Antibody variants against peptidase inhibitor I78

Our target is peptidase inhibitor I78 from Lysobacter, in a sequence that may cover just one domain of the protein: MAADAQTAATDTTTTGAADTTTTNSTVGGCNADAARSVVGQMASPDVIDQARLAAGAETARTLKPGQAVTMEFNGNRLNLDVDAGNTVTNVRCG

Our starting binder is an antibody Fv, made of a heavy and a light variable domain: VH: QVQLQESGPGLVKPSETLSLTCTVSGFSDSSLVVHWVRQAPGKGLEWLGVINLKGVTRYNTPFTSRLTISVDTSKNQFSLKLSSVTAADTAVYYCARGSVSDMDHWGQGTLVTVSS VL: EIVLTQSPDFQSVTPKEKVTITCRASQSVEDYLHWYQQKPDQSPKLLIKHATTLVSGIPSRFSGSGSGTDFTLTINSLEAEDAATYYCQQTFSFPDTFGQGTKLEIK

Co-folded model of the target and the binder:
């Protein structure tokens, strides 16, 4: 019974491995979780800039559904995924 | 409306720490950010850094080892400390309120002179 | 760091004439470019935000244009009160940076 609880806690560790463990997938300290509060907001210039500061990113951009982007990874950039109505649906570094 | 006022000593000795406070009033939203900008006599504007209400900061590169910007939300006060000052740090220091992308309200500025 | 270069550094201008000040960024700042006016012994005052948006209360003789790397502040029919130093600022990428300034004087 206690082993199952510890096993469940082990299972919960999978959610933070990419961002919080500093696996070298996050260069420069971009932390998308710190900007999560902008999800659901309209991606106005002020919202984008507040998210950029909160995440510790150097730059930020919005990405529309189906938008073609280069394959480069930029660990100092916050991506704000937006829906067709320009509402932020997700935030992630890259 | 929104008002900002800088305060602090006008004279600081070399090698000591320059300390300033910016008191902000007349705001009601949670998106407030405060910038610090300085201007040496006869020179242009130099951005020092920015802070939000949660205490998240970014500093201009030359100042990362000497500059600390902080906030006390219970007093609506923002503080700047610049350590190890020299004559090159003599300037008018401004705090400015706005979103991260623009500064729409500025304090009147306070001159800080670094001299023996 | 994104460097902003203004032109000219200094301009002596006759009242009622059109004045154009340019700001060039070392890389794209999209529309995260803002214009300030600073009169002697005063704090800077925001004129134009996001390249083209006139701030409430600023006279309509001021306008901004451009995007990316090349930006222009225009004063149509200069007034004597417009004698000041003008700065551009980018907030696209940290650290925020200012141009070196353009001083306008009245002939």

Residues are numbered sequentially along each chain, without a standard antibody scheme. Nothing here comes from an experiment: every structure and every outcome is a computed prediction.

Let's look at the site. On the target, a helical stretch carries Asp49, Gln50, Arg52, Leu53 and Ala54. The chain then turns through Gly56 into a strand made of Ala57, Glu58 and Thr59. In the starting model, heavy Val33 in CDR-H1 and heavy Val50, Asn52, Val56 and Arg58 in CDR-H2 gather around target Leu53, and heavy Arg58 also hydrogen bonds to the backbone of target Ala57.

In CDR-L3, the backbone of light Thr91 hydrogen bonds to target Arg52, and light Phe92 rests on target Thr59. Light Phe94 lies against target Arg52 and Leu53, while its backbone hydrogen bonds to that of target Glu58. In CDR-L2, light His50 meets target Pro45. We compare each variant with the current lead, the best design so far, which at first is this starting antibody.

For the heavy R58D + D102H variant, the interface with the target is predicted to bind worse. In the current lead, heavy Arg58 leans on target Leu53 and bonds to the Ala57 backbone, while heavy Asp102 in CDR-H3 only grazes target Asp46. The variant cannot be placed reliably, so we have no new contacts to inspect. Aspartate is short and cannot donate a hydrogen bond to a backbone carbonyl, which may explain the loss, although either mutation could contribute.

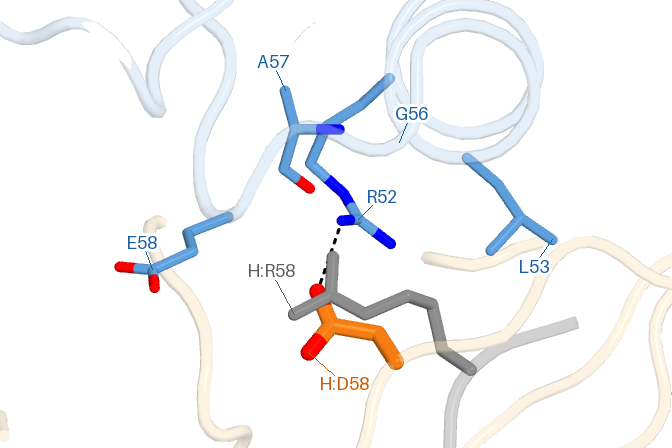
Heavy R58D is shown with the old side chain in gray, the new one in orange, and target Arg52, Leu53, Gly56, Ala57 and Glu58 in blue. The close-ups each come from a single predicted structure, whose polar contacts are dashed; the text counts only contacts that most of the models share.

Light F94E, applied to this binder, yields what is predicted to be a looser binder. The phenylalanine ring covers target Arg52 and Leu53, and with glutamate there is no dependable model of the complex. You might expect an acid to pair with that arginine, but the result suggests that a broad nonpolar surface is worth more here than a complementary charge.

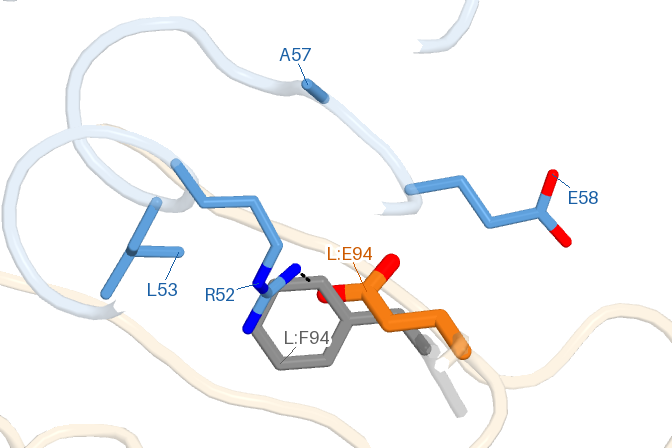
Light F94E is shown with target Arg52, Leu53, Ala57 and Glu58.

In terms of predicted binding, light F94H makes the antibody inferior to the current lead. Histidine keeps a flat ring where phenylalanine meets target Arg52 and Leu53, yet the position of the antibody becomes uncertain. That ring is smaller and more polar, so it probably makes a poorer partner for the leucine.

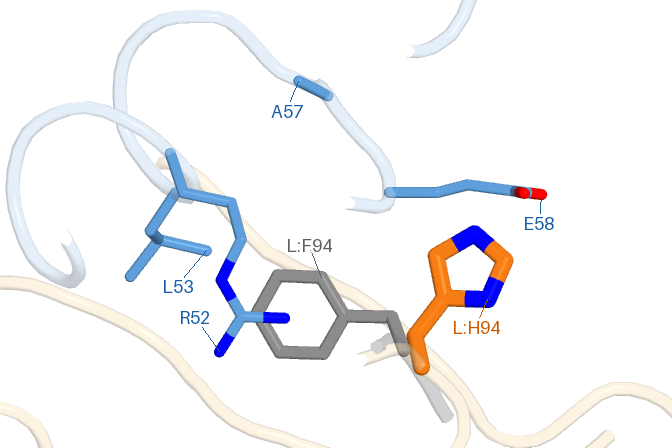
Light F94H is laid onto the earlier design's pose, beside target Arg52, Leu53, Ala57 and Glu58.

For the heavy S101A + light F94Y variant, the modelled interface binds worse. Heavy Ser101 has only a glancing contact with target Asp46, whereas light Phe94 sits against the helix, and the variant has no trustworthy binding geometry. One mutation removes a hydroxyl and the other adds one. A tyrosine hydroxyl may be awkward to bury near target Leu53, but we cannot separate the two effects.

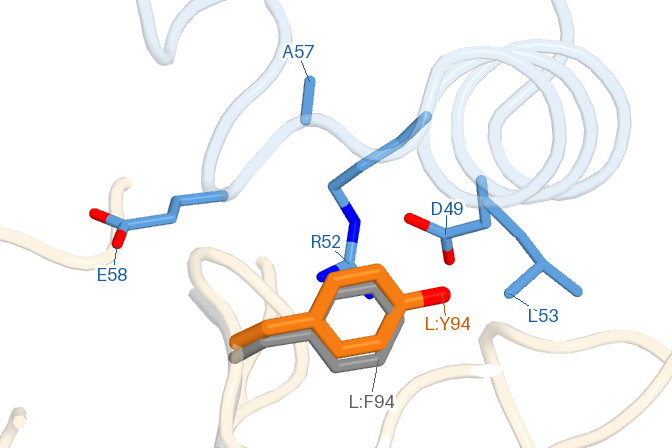
Light F94Y is shown with target Asp49, Arg52, Leu53, Ala57 and Glu58.

Heavy V56A + light D96P yields a looser binder in the prediction. Before the change, heavy Val56 rests against target Leu53 and light Asp96 just brushes target Arg52; afterward, the complex is too uncertain to read. Alanine offers less nonpolar surface, while proline removes a charge and restricts the backbone of CDR-L3. This pair alone does not tell us which matters.

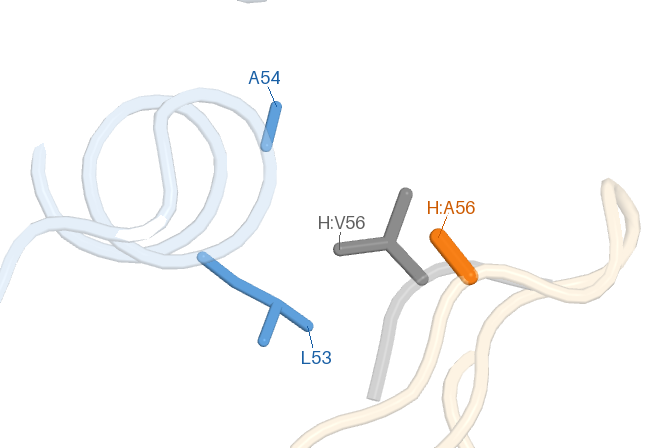
Heavy V56A is laid onto the earlier design's pose, beside target Leu53 and Ala54.

In terms of binding, heavy V33S + N52W is expected to leave the antibody inferior to the current lead. Both original residues help enclose target Leu53, and no clear placement emerges for their replacements. Serine may give up nonpolar contact with the leucine, and tryptophan may be too large for the space that asparagine occupies.

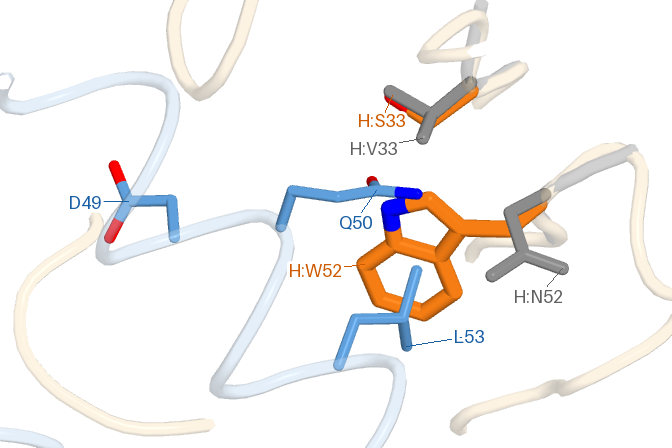
Heavy V33S + N52W is laid onto the earlier design's pose, beside target Asp49, Gln50 and Leu53.

For the light S93N variant, computed binding is worse. Light Ser93 makes only marginal contact with target Arg52, Glu58 and Thr59, and the asparagine version has no reliable arrangement on the target. The contacts do not explain this result. The starting antibody remains the current lead.

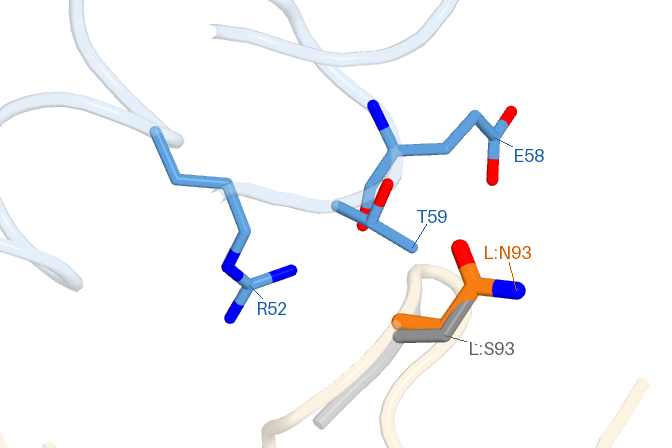
Light S93N is shown with target Arg52, Glu58 and Thr59.

Light T91S, applied to this binder, yields a far tighter binder in the prediction. Serine is threonine minus a methyl group, and it keeps the same backbone hydrogen bond to target Arg52. The differences appear elsewhere, as the antibody shifts on the target. Heavy Arg58 gains a hydrogen bond to the backbone of target Gly56, and light Phe94 now also presses against target Glu58. Meanwhile, heavy Val50 leaves target Leu53, and light His50 leaves target Pro45. A reasonable inference is that losing the branched side chain lets the antibody settle more favorably against the turn and strand. We carry this mutation forward in the new lead.

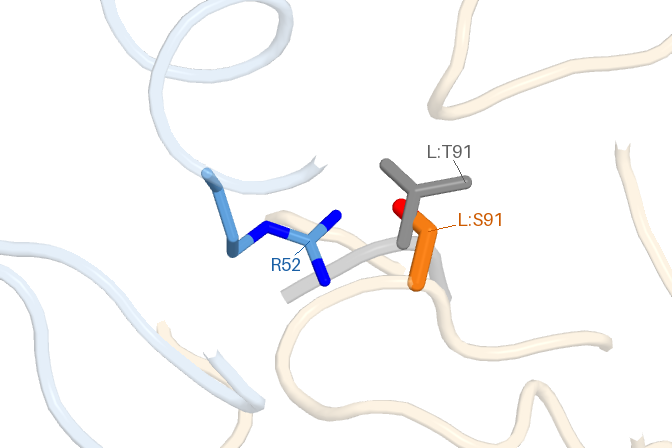
Light T91S is shown with target Arg52.

In terms of predicted binding, heavy V56A + R58K makes the antibody superior to the current lead. Heavy Ala56 still contacts target Leu53, as valine does. In the lead, heavy Arg58 hydrogen bonds to the backbones of target Gly56 and Ala57 and forms a salt bridge with target Glu58. Lysine keeps only the Gly56 bond of these, but it lies against target Leu53 and Gly56, and heavy Val50 returns to that leucine.

A closer fit around the leucine may outweigh the lost polar interactions, though neither mutation can take the credit alone. Notice that heavy V56A also appears in an earlier, unfavorable pair, so its partner mutation or the background seems to matter. Both mutations join light T91S in the current lead.

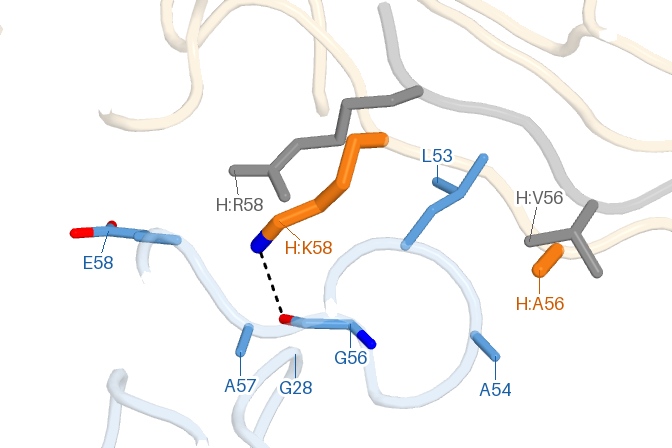
Heavy V56A + R58K is shown with target residues including Leu53, Ala54, Gly56, Ala57 and Glu58.

For the heavy V50L + S101D variant, the interface is predicted to bind far worse. In the current lead, heavy Val50 touches target Leu53, and heavy Ser101 hydrogen bonds to target Asp49. The variant gives no credible complex. Aspartate would put a negative charge next to target Asp49, probably exchanging a hydrogen bond for repulsion, and the larger leucine could crowd target Leu53. Either or both may be responsible.

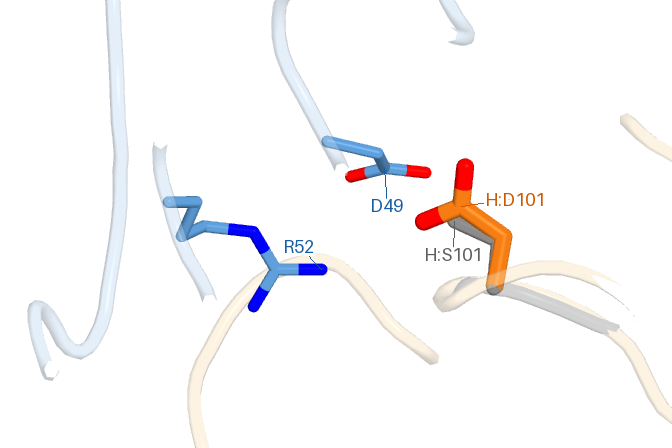
Heavy S101D is laid onto the earlier design's pose, beside target Asp49 and Arg52.

Heavy V100H + light F94K yields a binder expected to be far looser. Heavy Val100 fits against target Asp49, Gln50 and Leu53, and light Phe94 spans target Arg52, Leu53 and Glu58. With both replaced, we cannot say where the antibody sits. Putting polar or charged groups in place of these nonpolar neighbors plausibly leaves the target leucine poorly covered.

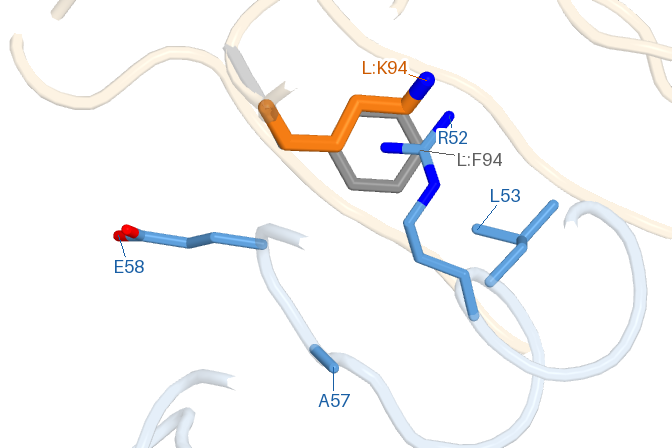
Light F94K is laid onto the earlier design's pose, beside target Arg52, Leu53, Ala57 and Glu58.

As for heavy S31N, its predicted binding is on par with the current lead. Heavy Ser31 in CDR-H1 scarcely reaches target Gln50, and the longer asparagine makes fuller contact with it. That brings no clear benefit, perhaps because polar groups at the rim are about as well served by water. We keep the serine.

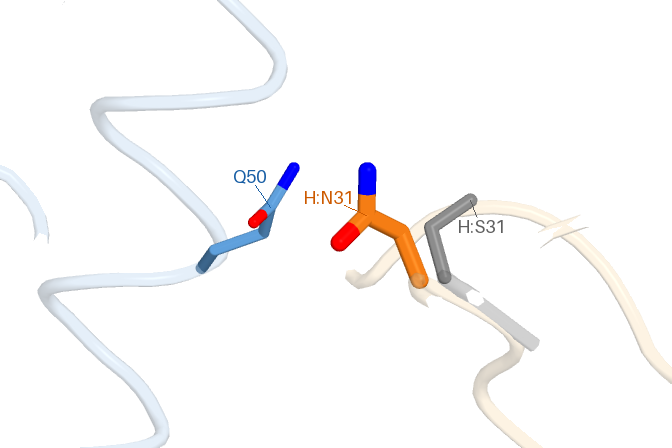
Heavy S31N is shown with target Gln50.

For the heavy S31N + T57Y variant, the modelled interface binds about the same. This time heavy Asn31 only skims target Asp46 and Gln50, and heavy Tyr57, like the threonine, hardly meets target Leu53. The antibody shifts, and heavy Val50 loses its contact with that leucine. The added ring seems to find little to do, and neither mutation is kept.

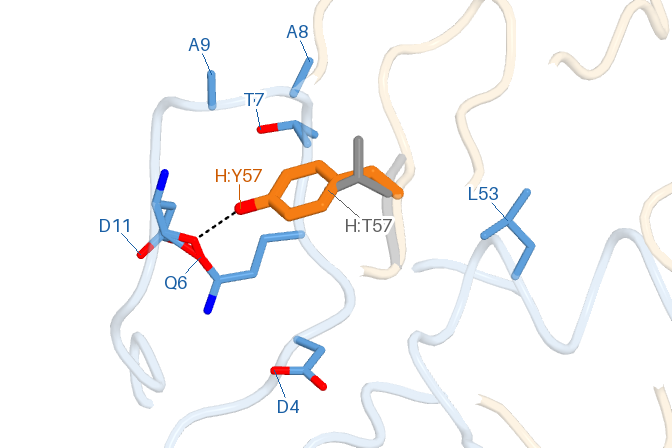
Heavy T57Y is shown with the old binder laid onto the new pose, along with target Leu53 and residues including Asp4, Gln6, Thr7 and Asp11.

Heavy T57R + light S93F yields a binder predicted to be roughly equivalent to the current lead. Heavy position 57 stays at the fringe of target Leu53. Light Phe93 lies against target Thr59, which the serine only brushes. Its neighbor, light Phe92, trades packing against that threonine for a backbone hydrogen bond to it, and heavy Val50 comes off target Leu53. These gains and losses may cancel, and the current lead stands.

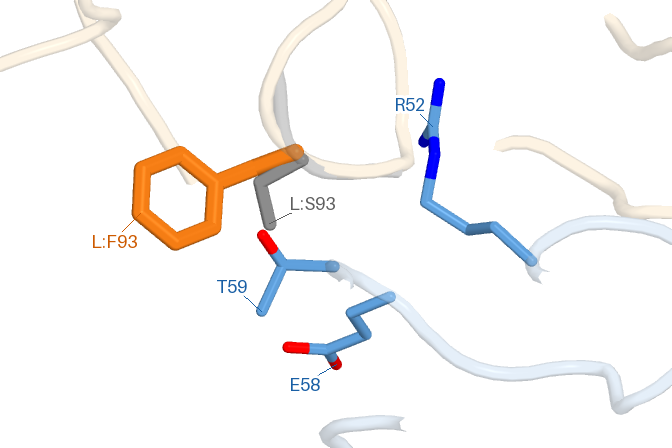
Light S93F is shown with target Arg52, Glu58 and Thr59.

In terms of computed binding, heavy V100H + light F94Y makes the antibody far inferior to the current lead. The valine normally meets target Asp49, Gln50 and Leu53, and the phenylalanine bridges helix and strand; the variant has no convincing placement. Even with an aromatic ring retained at light 94, the pair fares badly. Histidine may fit poorly against the helix, or the tyrosine hydroxyl may be unwelcome, but neither mutation is tested alone.

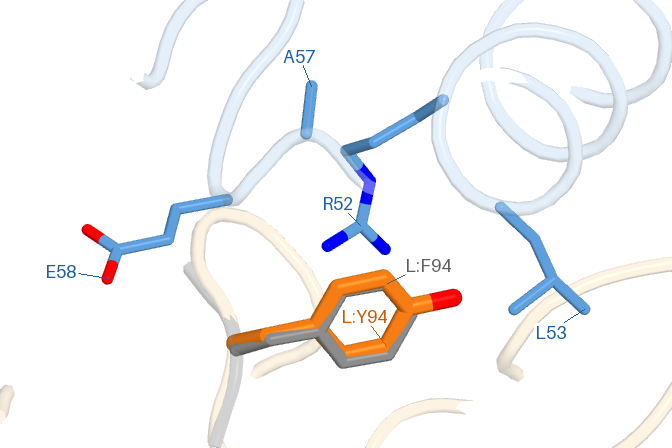
Light F94Y is shown with target Arg52, Leu53, Ala57 and Glu58.

The best design overall therefore carries light T91S and heavy V56A + R58K. It is predicted to bind far better than the start, with a confidently modelled interface. Here is its sequence: VH: QVQLQESGPGLVKPSETLSLTCTVSGFSDSSLVVHWVRQAPGKGLEWLGVINLKGATKYNTPFTSRLTISVDTSKNQFSLKLSSVTAADTAVYYCARGSVSDMDHWGQGTLVTVSS VL: EIVLTQSPDFQSVTPKEKVTITCRASQSVEDYLHWYQQKPDQSPKLLIKHATTLVSGIPSRFSGSGSGTDFTLTINSLEAEDAATYYCQQSFSFPDTFGQGTKLEIK

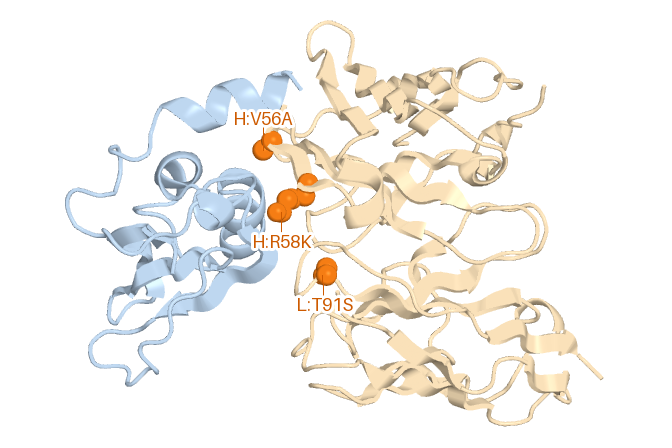
The whole final complex is shown with the target in pale blue, the binder in pale orange, and the side chains that differ from the start as orange spheres.

So what does this target want from a binder? The predictions favor a close, largely nonpolar enclosure for target Leu53, built from compact side chains at heavy Val50, Asn52, Ala56 and Val100, together with light Phe94. Phenylalanine there is preferred to glutamate and histidine, and no pair containing tyrosine or lysine at that position does well. Alongside heavy Ala56, the models favor heavy Lys58, which combines contact with the leucine and a hydrogen bond to the target Gly56 backbone.

Around that core, they favor a small serine at light 91, the clearest single gain, with its backbone bonded to target Arg52. The favored design also has a hydroxyl at heavy 101 for target Asp49, an aromatic ring at light 92 for target Thr59, and the light 94 backbone paired with target Glu58. Heavy 31 and 57 accept the replacements tried without clear benefit. The predictions argue against asparagine at light 93 and polar side chains at light 94. More tentatively, since the evidence comes from paired mutations, they discourage acids at heavy 58 and 101, proline at light 96, and extra bulk at heavy 50, 52 and 100.